# Antibody variants against a putative transcriptional regulator

The target was a putative transcriptional regulator from Bacillales: MKKEKRWILIELRKNMSMSQKDVVTTLREDFGIKITDSYYGMIEQGVRNPSLKLALSIAKIFNSNPEEIFFKQKYNKTLCGREVI

The starting antibody Fv (heavy chain H: and light chain L:, each numbered sequentially) was: VH: EVQLVQSGAEVKKPGSSVKVSCKASGGTLSNFAVSWVRQAPGQGLEWMGAIFPSVGRANYAQKFQGRVTITADESTSTAYMELSSLRSEDTAVYYCARRADDIRKGHYWGQGTLVTVSS VL: NFMLTQPHSVSESPGKTVTISCTRSSGDIGSQFVQWYQQRPGSAPTTVIYEDSKRPSGVPDRFSGSIDSSSNSASLTISGLKTEDEADYYCQSYDYDTQSKIFGGGTKLTVL

Folding the sequences together gives this model.
């Protein structure tokens, strides 16, 4: 298993004092997205990748971009990643 | 219980701007989107845009892109909608709306703000 | 953006059942949730259905919502019509590509 938790997503949520259920509720009611608590939890655990549309919606909730949330880890800025993407 | 209380009616000249406020009384704006919806006399509901107050990011309907600006001030629990370059067809009741904190209560709607654009 | 098309008006007698349709012009009606709002003259809208088929507290169970994939539409059904149900009704959904809310054109319900 090579999946890692999406640390940036988890920390953004906690910094806004939101539970996973709060995020799911926002996606359902403000974006109309038919998503479950279980599915969102799997996204945070790195087990599932969101669709582009879902990623954009999550990014809007956290005022961040999908690359920051879904492709970066807590220590990613100091490691060998592409810095211009 | 939260109530959305809007600023009072306004009469404006063509070419000017209007800024309508929407205050969450008895609570906060929360993380839920605040939508702005207008209704011209005898017409239906028309979504103009929305803002997520805690992050300050807004989306606008294509029709209003470039003329509408939606903002929020978390410290006063107030959202704002500003519509510029007003025309007579912008005469409408402008509503703010947000999901209730408990969705089983439905949605909160402001009382509406009549904006009349006339020369 | 897609359009949500509703009949301009419907009418029915007290005690009967009416169905108000809301047809989506492109994309699948079932892709995003549909809400229904009731608006009486001079008043702000109120929610009668959320998340396709759920009723808020205080909304009578004679109001029901449904989704029909084959006609690409949502429906609001009001049974046991009462004169107090006379109002304008709007469906609302989401255009996911533009992150916009889309309202139907509205339906005037007359109870005669």
């Amino acid at each position: 298993m090579k999946k890692e938790k999406r640390w940036i997503l988890i920390e953004l949520r906690k910094n806004m004092s939101m539970s996973q259920k709060d995020v799911v509720t926002t996606l359902r009611e403000d974006f109309g997205i038919k998503i479950t608590d279980s599915y969102y939890g799997m996204i945070e655990q790195g087990v599932r990748n969101p669709s582009l549309k879902l990623a954009l919606s999550i990014a809007k909730i956290f005022n961040s971009n999908p690359e920051e949330i879904f492709f970066k880890q807590k220590y990613n800025k100091t490691l060998c990643g592409r810095e211009v993407i | 219980e939260v109530q959305l209380v809007q600023s009072g009616a306004e009469v404006k000249k063509p070419g000017s701007s209007v800024k309508v406020s929407c205050k969450a009384s008895g609570g906060t704006l929360s993380n839920f989107a605040v939508s702005w919806v207008r209704q011209a006399p005898g017409q239906g509901l028309e979504w103009m845009g929305a803002i997520f107050p805690s992050v300050g990011r807004a989306n606008y309907a294509q029709k209003f892109q470039g003329r509408v600006t939606i903002t929020a001030d978390e410290s006063t629990s107030t959202a704002y909608m500003e519509l510029s370059s007003l025309r007579s067809e912008d005469t409408a009741v402008y509503y703010c709306a947000r999901r209730a904190d408990d969705i089983r209560k439905g949605h909160y709607w402001g009382q509406g703000t009549l904006v009349t654009v006339s020369s | 953006n897609f359009m949500l098309t509703q009949p301009h008006s419907v009418s029915e007698s007290p005690g009967k059942t009416v169905t108000i349709s809301c047809t989506r012009s492109s994309g699948d009606i079932g892709s995003q949730f549909v809400q229904w709002y009731q608006q009486r003259p001079g008043s702000a809208p109120t929610t009668v259905i959320y998340e396709d088929s759920k009723r808020p507290s205080g909304v009578p169970d004679r109001f029901s919502g449904s989704i029909d994939s084959s006609s690409n539409s949502a429906s609001l059904t009001i049974s046991g019509l009462k004169t107090e149900d006379e109002a304008d009704y709007y469906c609302q959904s989401y255009d996911y590509d533009t992150q916009s809310k889309i309202f139907g054109g509205g339906t005037k319900l007359t109870v005669l």

All structures and outcomes here came from computer predictions, not measurements.

## 1. H:N31K

The predicted verdict on H:N31K was an equivalent binder, so the starting design remained the incumbent, the best so far. In CDR-H1, the asparagine had only grazed target M16 and M18. Lysine lay against target S17 and M18 and hydrogen-bonded to the S17 backbone, but the added contacts brought no clear benefit.

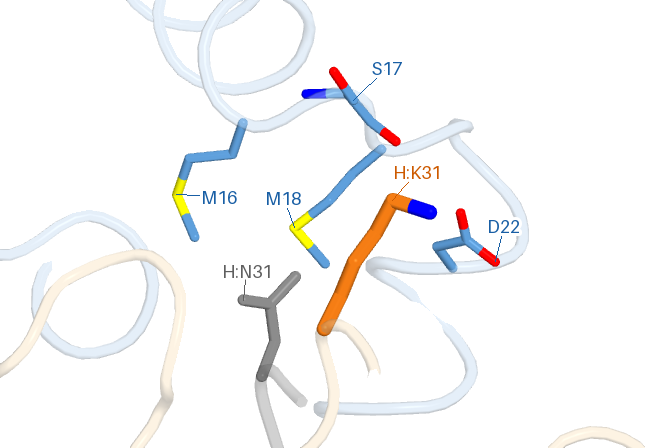
H:N31K beside target M16, S17 and M18, with the old side chain gray, the new one orange and target residues blue. These views use one predicted model apiece and draw its polar contacts as dashes; some don't hold up in repeat predictions, and the text doesn't count them.

## 2. L:E51L + L:Y96L

As a result of L:E51L + L:Y96L, predicted affinity fell sharply. In CDR-L2, L:E51 had formed a salt bridge with target R28. In CDR-L3, L:Y96 had touched target I33 and K53 and hydrogen-bonded to the backbone of K53 and L54. Leucine side chains can make neither polar interaction, but the mutant could not be placed reliably, and neither change could be blamed alone.

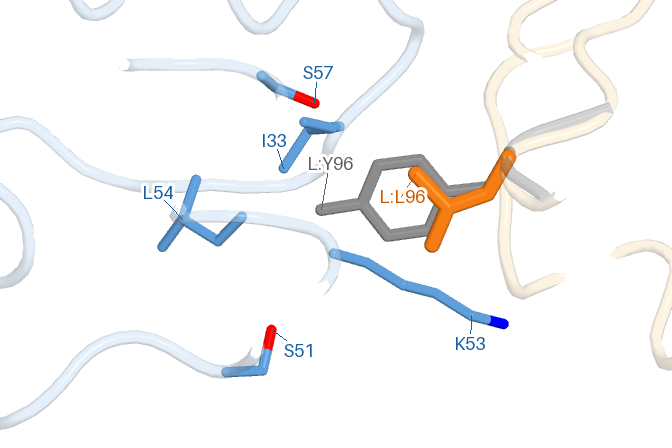
L:Y96L laid onto the incumbent's pose, near target I33, K53 and L54.

## 3. H:F52I + L:Y96R

With H:F52I + L:Y96R, binding was expected to drop far below the incumbent's. The H:F52 ring in CDR-H2 had rested on target D30 and F31. Isoleucine may have filled that space poorly, or arginine at L:96 may have been repelled by target K53. No dependable structure emerged to distinguish these possibilities.

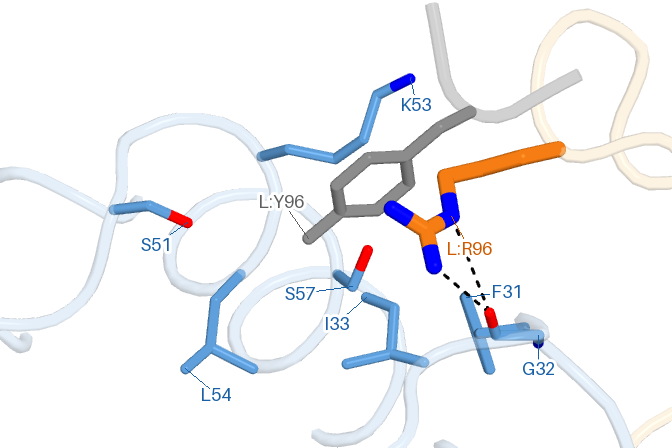
L:Y96R with target F31, I33 and K53.

## 4. H:R57T + L:D52Y

The computed verdict on H:R57T + L:D52Y was an impaired binder. H:R57, in CDR-H2, had lain along target K60 and hydrogen-bonded to N63, while L:D52, in CDR-L2, had paired with target K34. Threonine lacks arginine's reach and tyrosine lacks aspartate's charge. Either loss could have mattered, though the mutant's placement was uncertain.

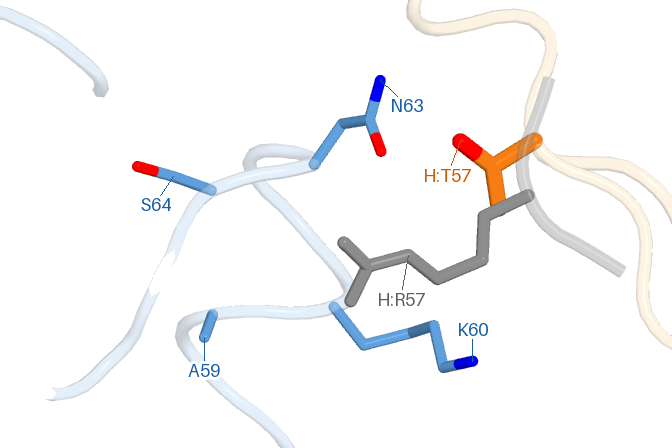
H:R57T near target K60 and N63.

## 5. H:F52Y

H:F52Y caused a large decrease in predicted affinity and left the binding geometry unresolved. The change added only a hydroxyl to the ring that had met target D30 and F31. That suggested a snug site, with little room for an extra atom or little tolerance for a polar one.

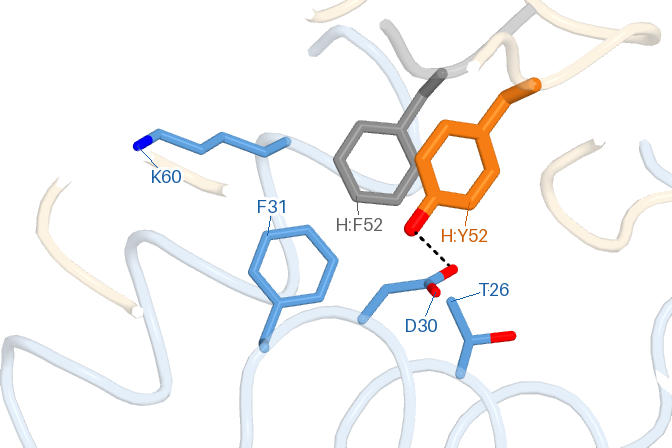
H:F52Y among target T26, D30, F31 and K60.

## 6. H:S54T + H:R99K

Once H:S54T + H:R99K was in place, binding was expected to increase, and this mutant became the incumbent. In CDR-H2, serine had hardly reached target M16, whereas threonine, with its extra methyl group, settled against it. In CDR-H3, lysine kept arginine's contact with target E29 and added T25.

Nearby, H:V55 met target M16, H:F52 reached target T26, and H:N31 hydrogen-bonded to the backbone of target I61. A closer heavy-chain fit probably helped, but the credit could not be divided between the changes.

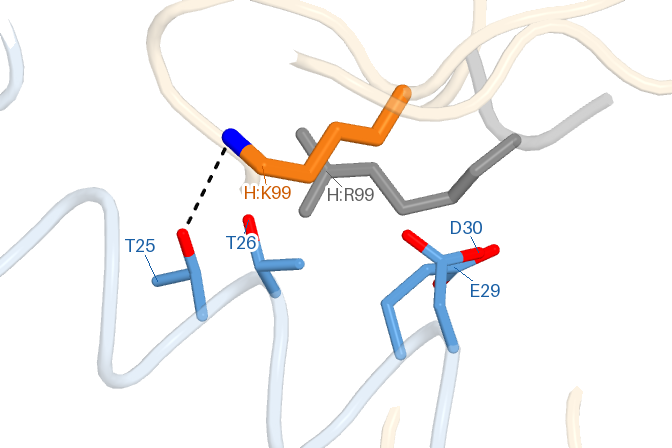
H:R99K beside target T25, T26, E29 and D30.

## 7. H:F52L + L:K101S

H:F52L + L:K101S was predicted to be a severely impaired binder, with no trustworthy pose. In the incumbent, H:F52 had contacted target T26 and F31, and L:K101 in CDR-L3 had formed a salt bridge with target D30. Losing the ring fitted the sensitivity already seen at H:52, but losing the charge could also have been responsible.

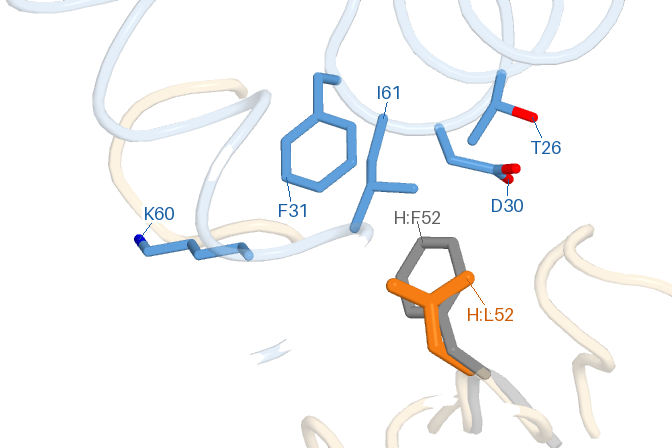
H:F52L superimposed on the incumbent's pose, with target T26, D30 and F31.

## 8. L:Y96E

As a result of L:Y96E, computed affinity dropped steeply. Tyrosine had leaned on target K53 and hydrogen-bonded to its backbone. Glutamate might seem a natural partner for that lysine, yet no convincing complex formed. Perhaps a charge was unwelcome so near the nonpolar target residues F31 and I33.

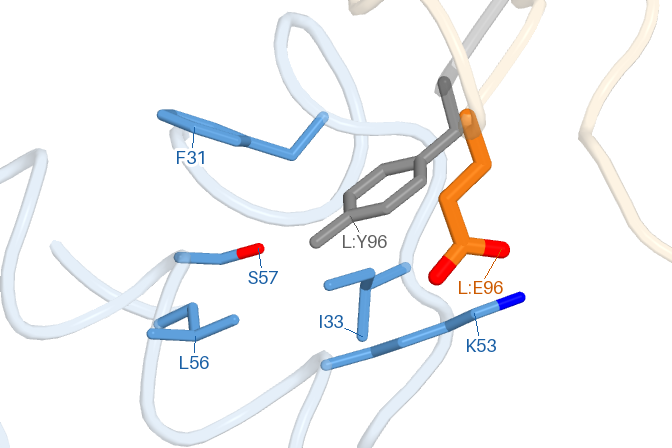
L:Y96E near target F31, I33 and K53.

## 9. H:F32T

With H:F32T, binding was expected to be much weaker than the incumbent's. This CDR-H1 phenylalanine had sat against target M18 and D22. Aromatic rings pair well with methionine, and threonine was probably too small to substitute, although its own contacts could not be determined.

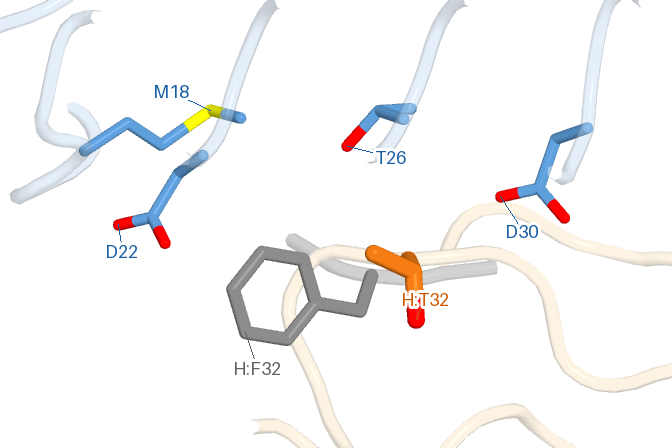
H:F32T with target M18, D22 and T26.

## 10. H:I103T

The modelled verdict on H:I103T was a far poorer binder, without a reliable pose. The CDR-H3 isoleucine had rested against target T25. Threonine keeps the branched shape but is shorter and more polar, so lost hydrophobic contact was a plausible cause.

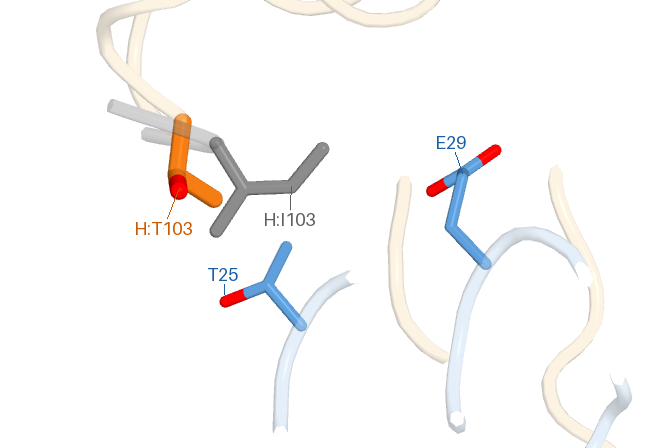
H:I103T beside target T25 and E29.

## 11. L:Q32W

L:Q32W lowered predicted affinity by a wide margin. In CDR-L1, glutamine had lain against target G32, a loop glycine. Contact with glycine means a close approach to the backbone, which may have left no room for tryptophan. The mutant's structure was too uncertain to confirm a clash.

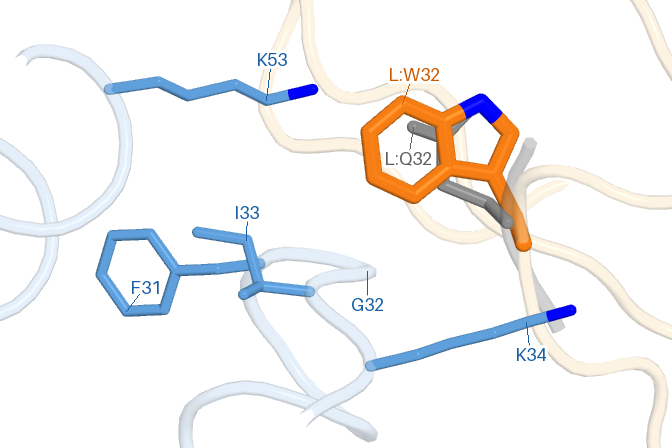
L:Q32W alongside target G32, I33 and K34.

## 12. H:F32K

Once H:F32K was introduced, binding was expected to fall far short of the incumbent's, and no firm pose emerged. The ring that had met target M18 and D22 was again gone. Since neither long, charged lysine nor small threonine could replace it, the site seemed to prefer a broad nonpolar surface.

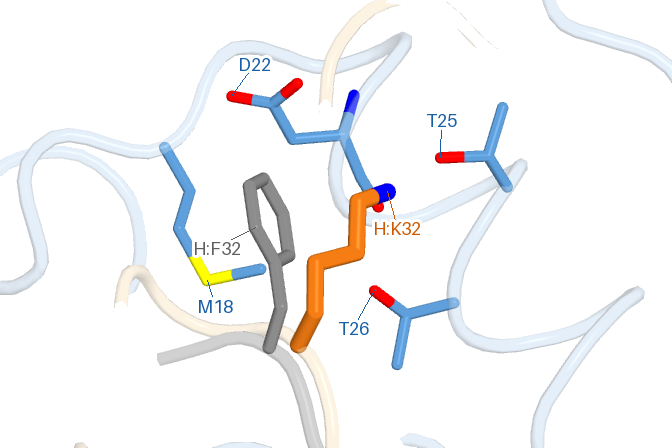
H:F32K overlaid on the incumbent's pose, near target M18 and D22.

## 13. L:Q99E

The predicted verdict on L:Q99E was an improved binder, and the change was carried forward. The CDR-L3 glutamine had touched target K60 and hydrogen-bonded to it. Glutamate, almost identical in shape, kept that packing and formed a salt bridge. The charge pairing apparently outweighed a lost contact between L:Y94 and target G32.

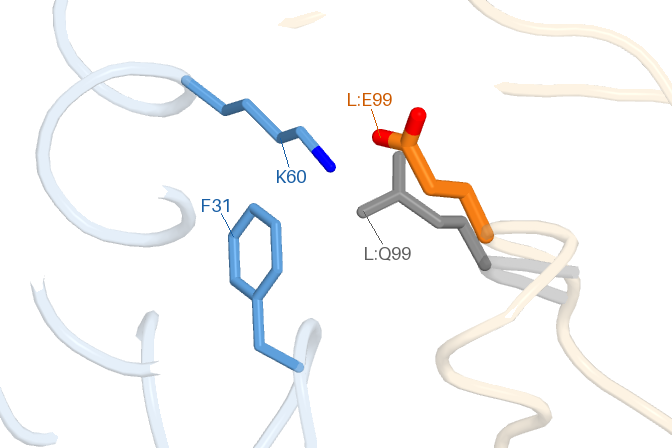
L:Q99E with target F31 and K60.

## 14. L:Y96L

As a result of L:Y96L, predicted affinity increased, giving a new incumbent. Leucine gave up the hydrogen bond to the target K53 backbone, but still touched that residue and now nestled against target F31 and I33. Elsewhere, the H:A33 backbone gained a hydrogen bond to target D30, while L:K101 lost its salt bridge to it.

A hydrophobic preference at L:96 would fit both this gain and the poor showing of the glutamate and arginine mutants. The result also cast suspicion on L:E51L in mutant 2, although that pair was tested in a different background.

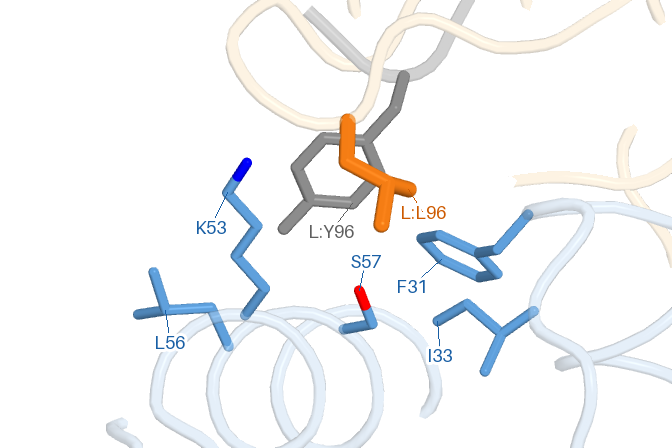
L:Y96L among target F31, I33 and K53.

## 15. L:Y94E

With L:Y94E, binding was expected to decrease greatly, so the incumbent stayed. This CDR-L3 tyrosine had stretched across target E29 through G32 and hydrogen-bonded to the E29 backbone. The mutant had no credible placement, but glutamate probably both sacrificed that packing and was repelled by target E29 and D30.

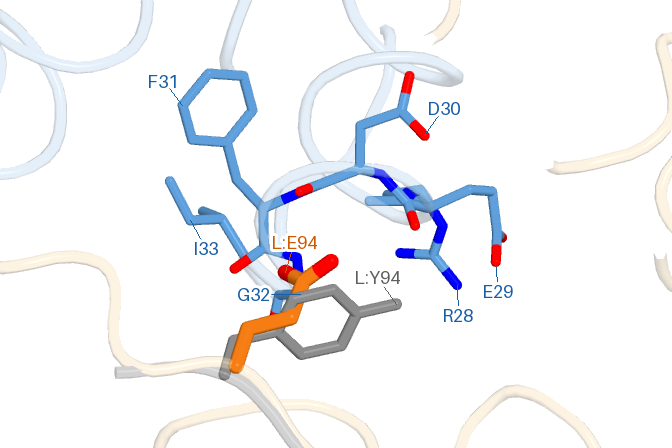
L:Y94E laid onto the incumbent's pose, along target R28 through I33.

## What this target wants from a binder

The best design carried H:S54T + H:R99K + L:Y96L + L:Q99E and was predicted to bind far better than the start: VH: EVQLVQSGAEVKKPGSSVKVSCKASGGTLSNFAVSWVRQAPGQGLEWMGAIFPTVGRANYAQKFQGRVTITADESTSTAYMELSSLRSEDTAVYYCARKADDIRKGHYWGQGTLVTVSS VL: NFMLTQPHSVSESPGKTVTISCTRSSGDIGSQFVQWYQQRPGSAPTTVIYEDSKRPSGVPDRFSGSIDSSSNSASLTISGLKTEDEADYYCQSYDLDTESKIFGGGTKLTVL

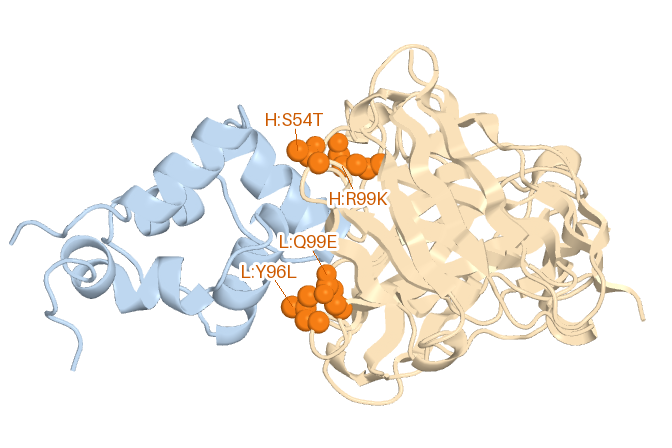
The final complex, with the target pale blue, the binder pale orange and side chains that differ from the start as orange spheres.

The predictions favored close packing around the target stretch from T25 to K34. That meant phenylalanine at H:52, tyrosine at L:94, isoleucine at H:103 and leucine at L:96, with another phenylalanine at H:32 facing target M18. Threonine at H:54, on target M16, and lysine at H:99, on target T25 and E29, were favored as a pair.

They also favored acidic partners for the target's basic residues, most clearly glutamate at L:99 for target K60. The best design kept salt bridges from L:E51, L:D52 and L:D97 to target R28, K34 and K53 respectively, though none was tested in isolation.

The predictions argued against glutamate at L:94 or L:96, small polar or charged replacements at H:32, threonine at H:103, a bulky ring at L:32 and even an added hydroxyl at H:52.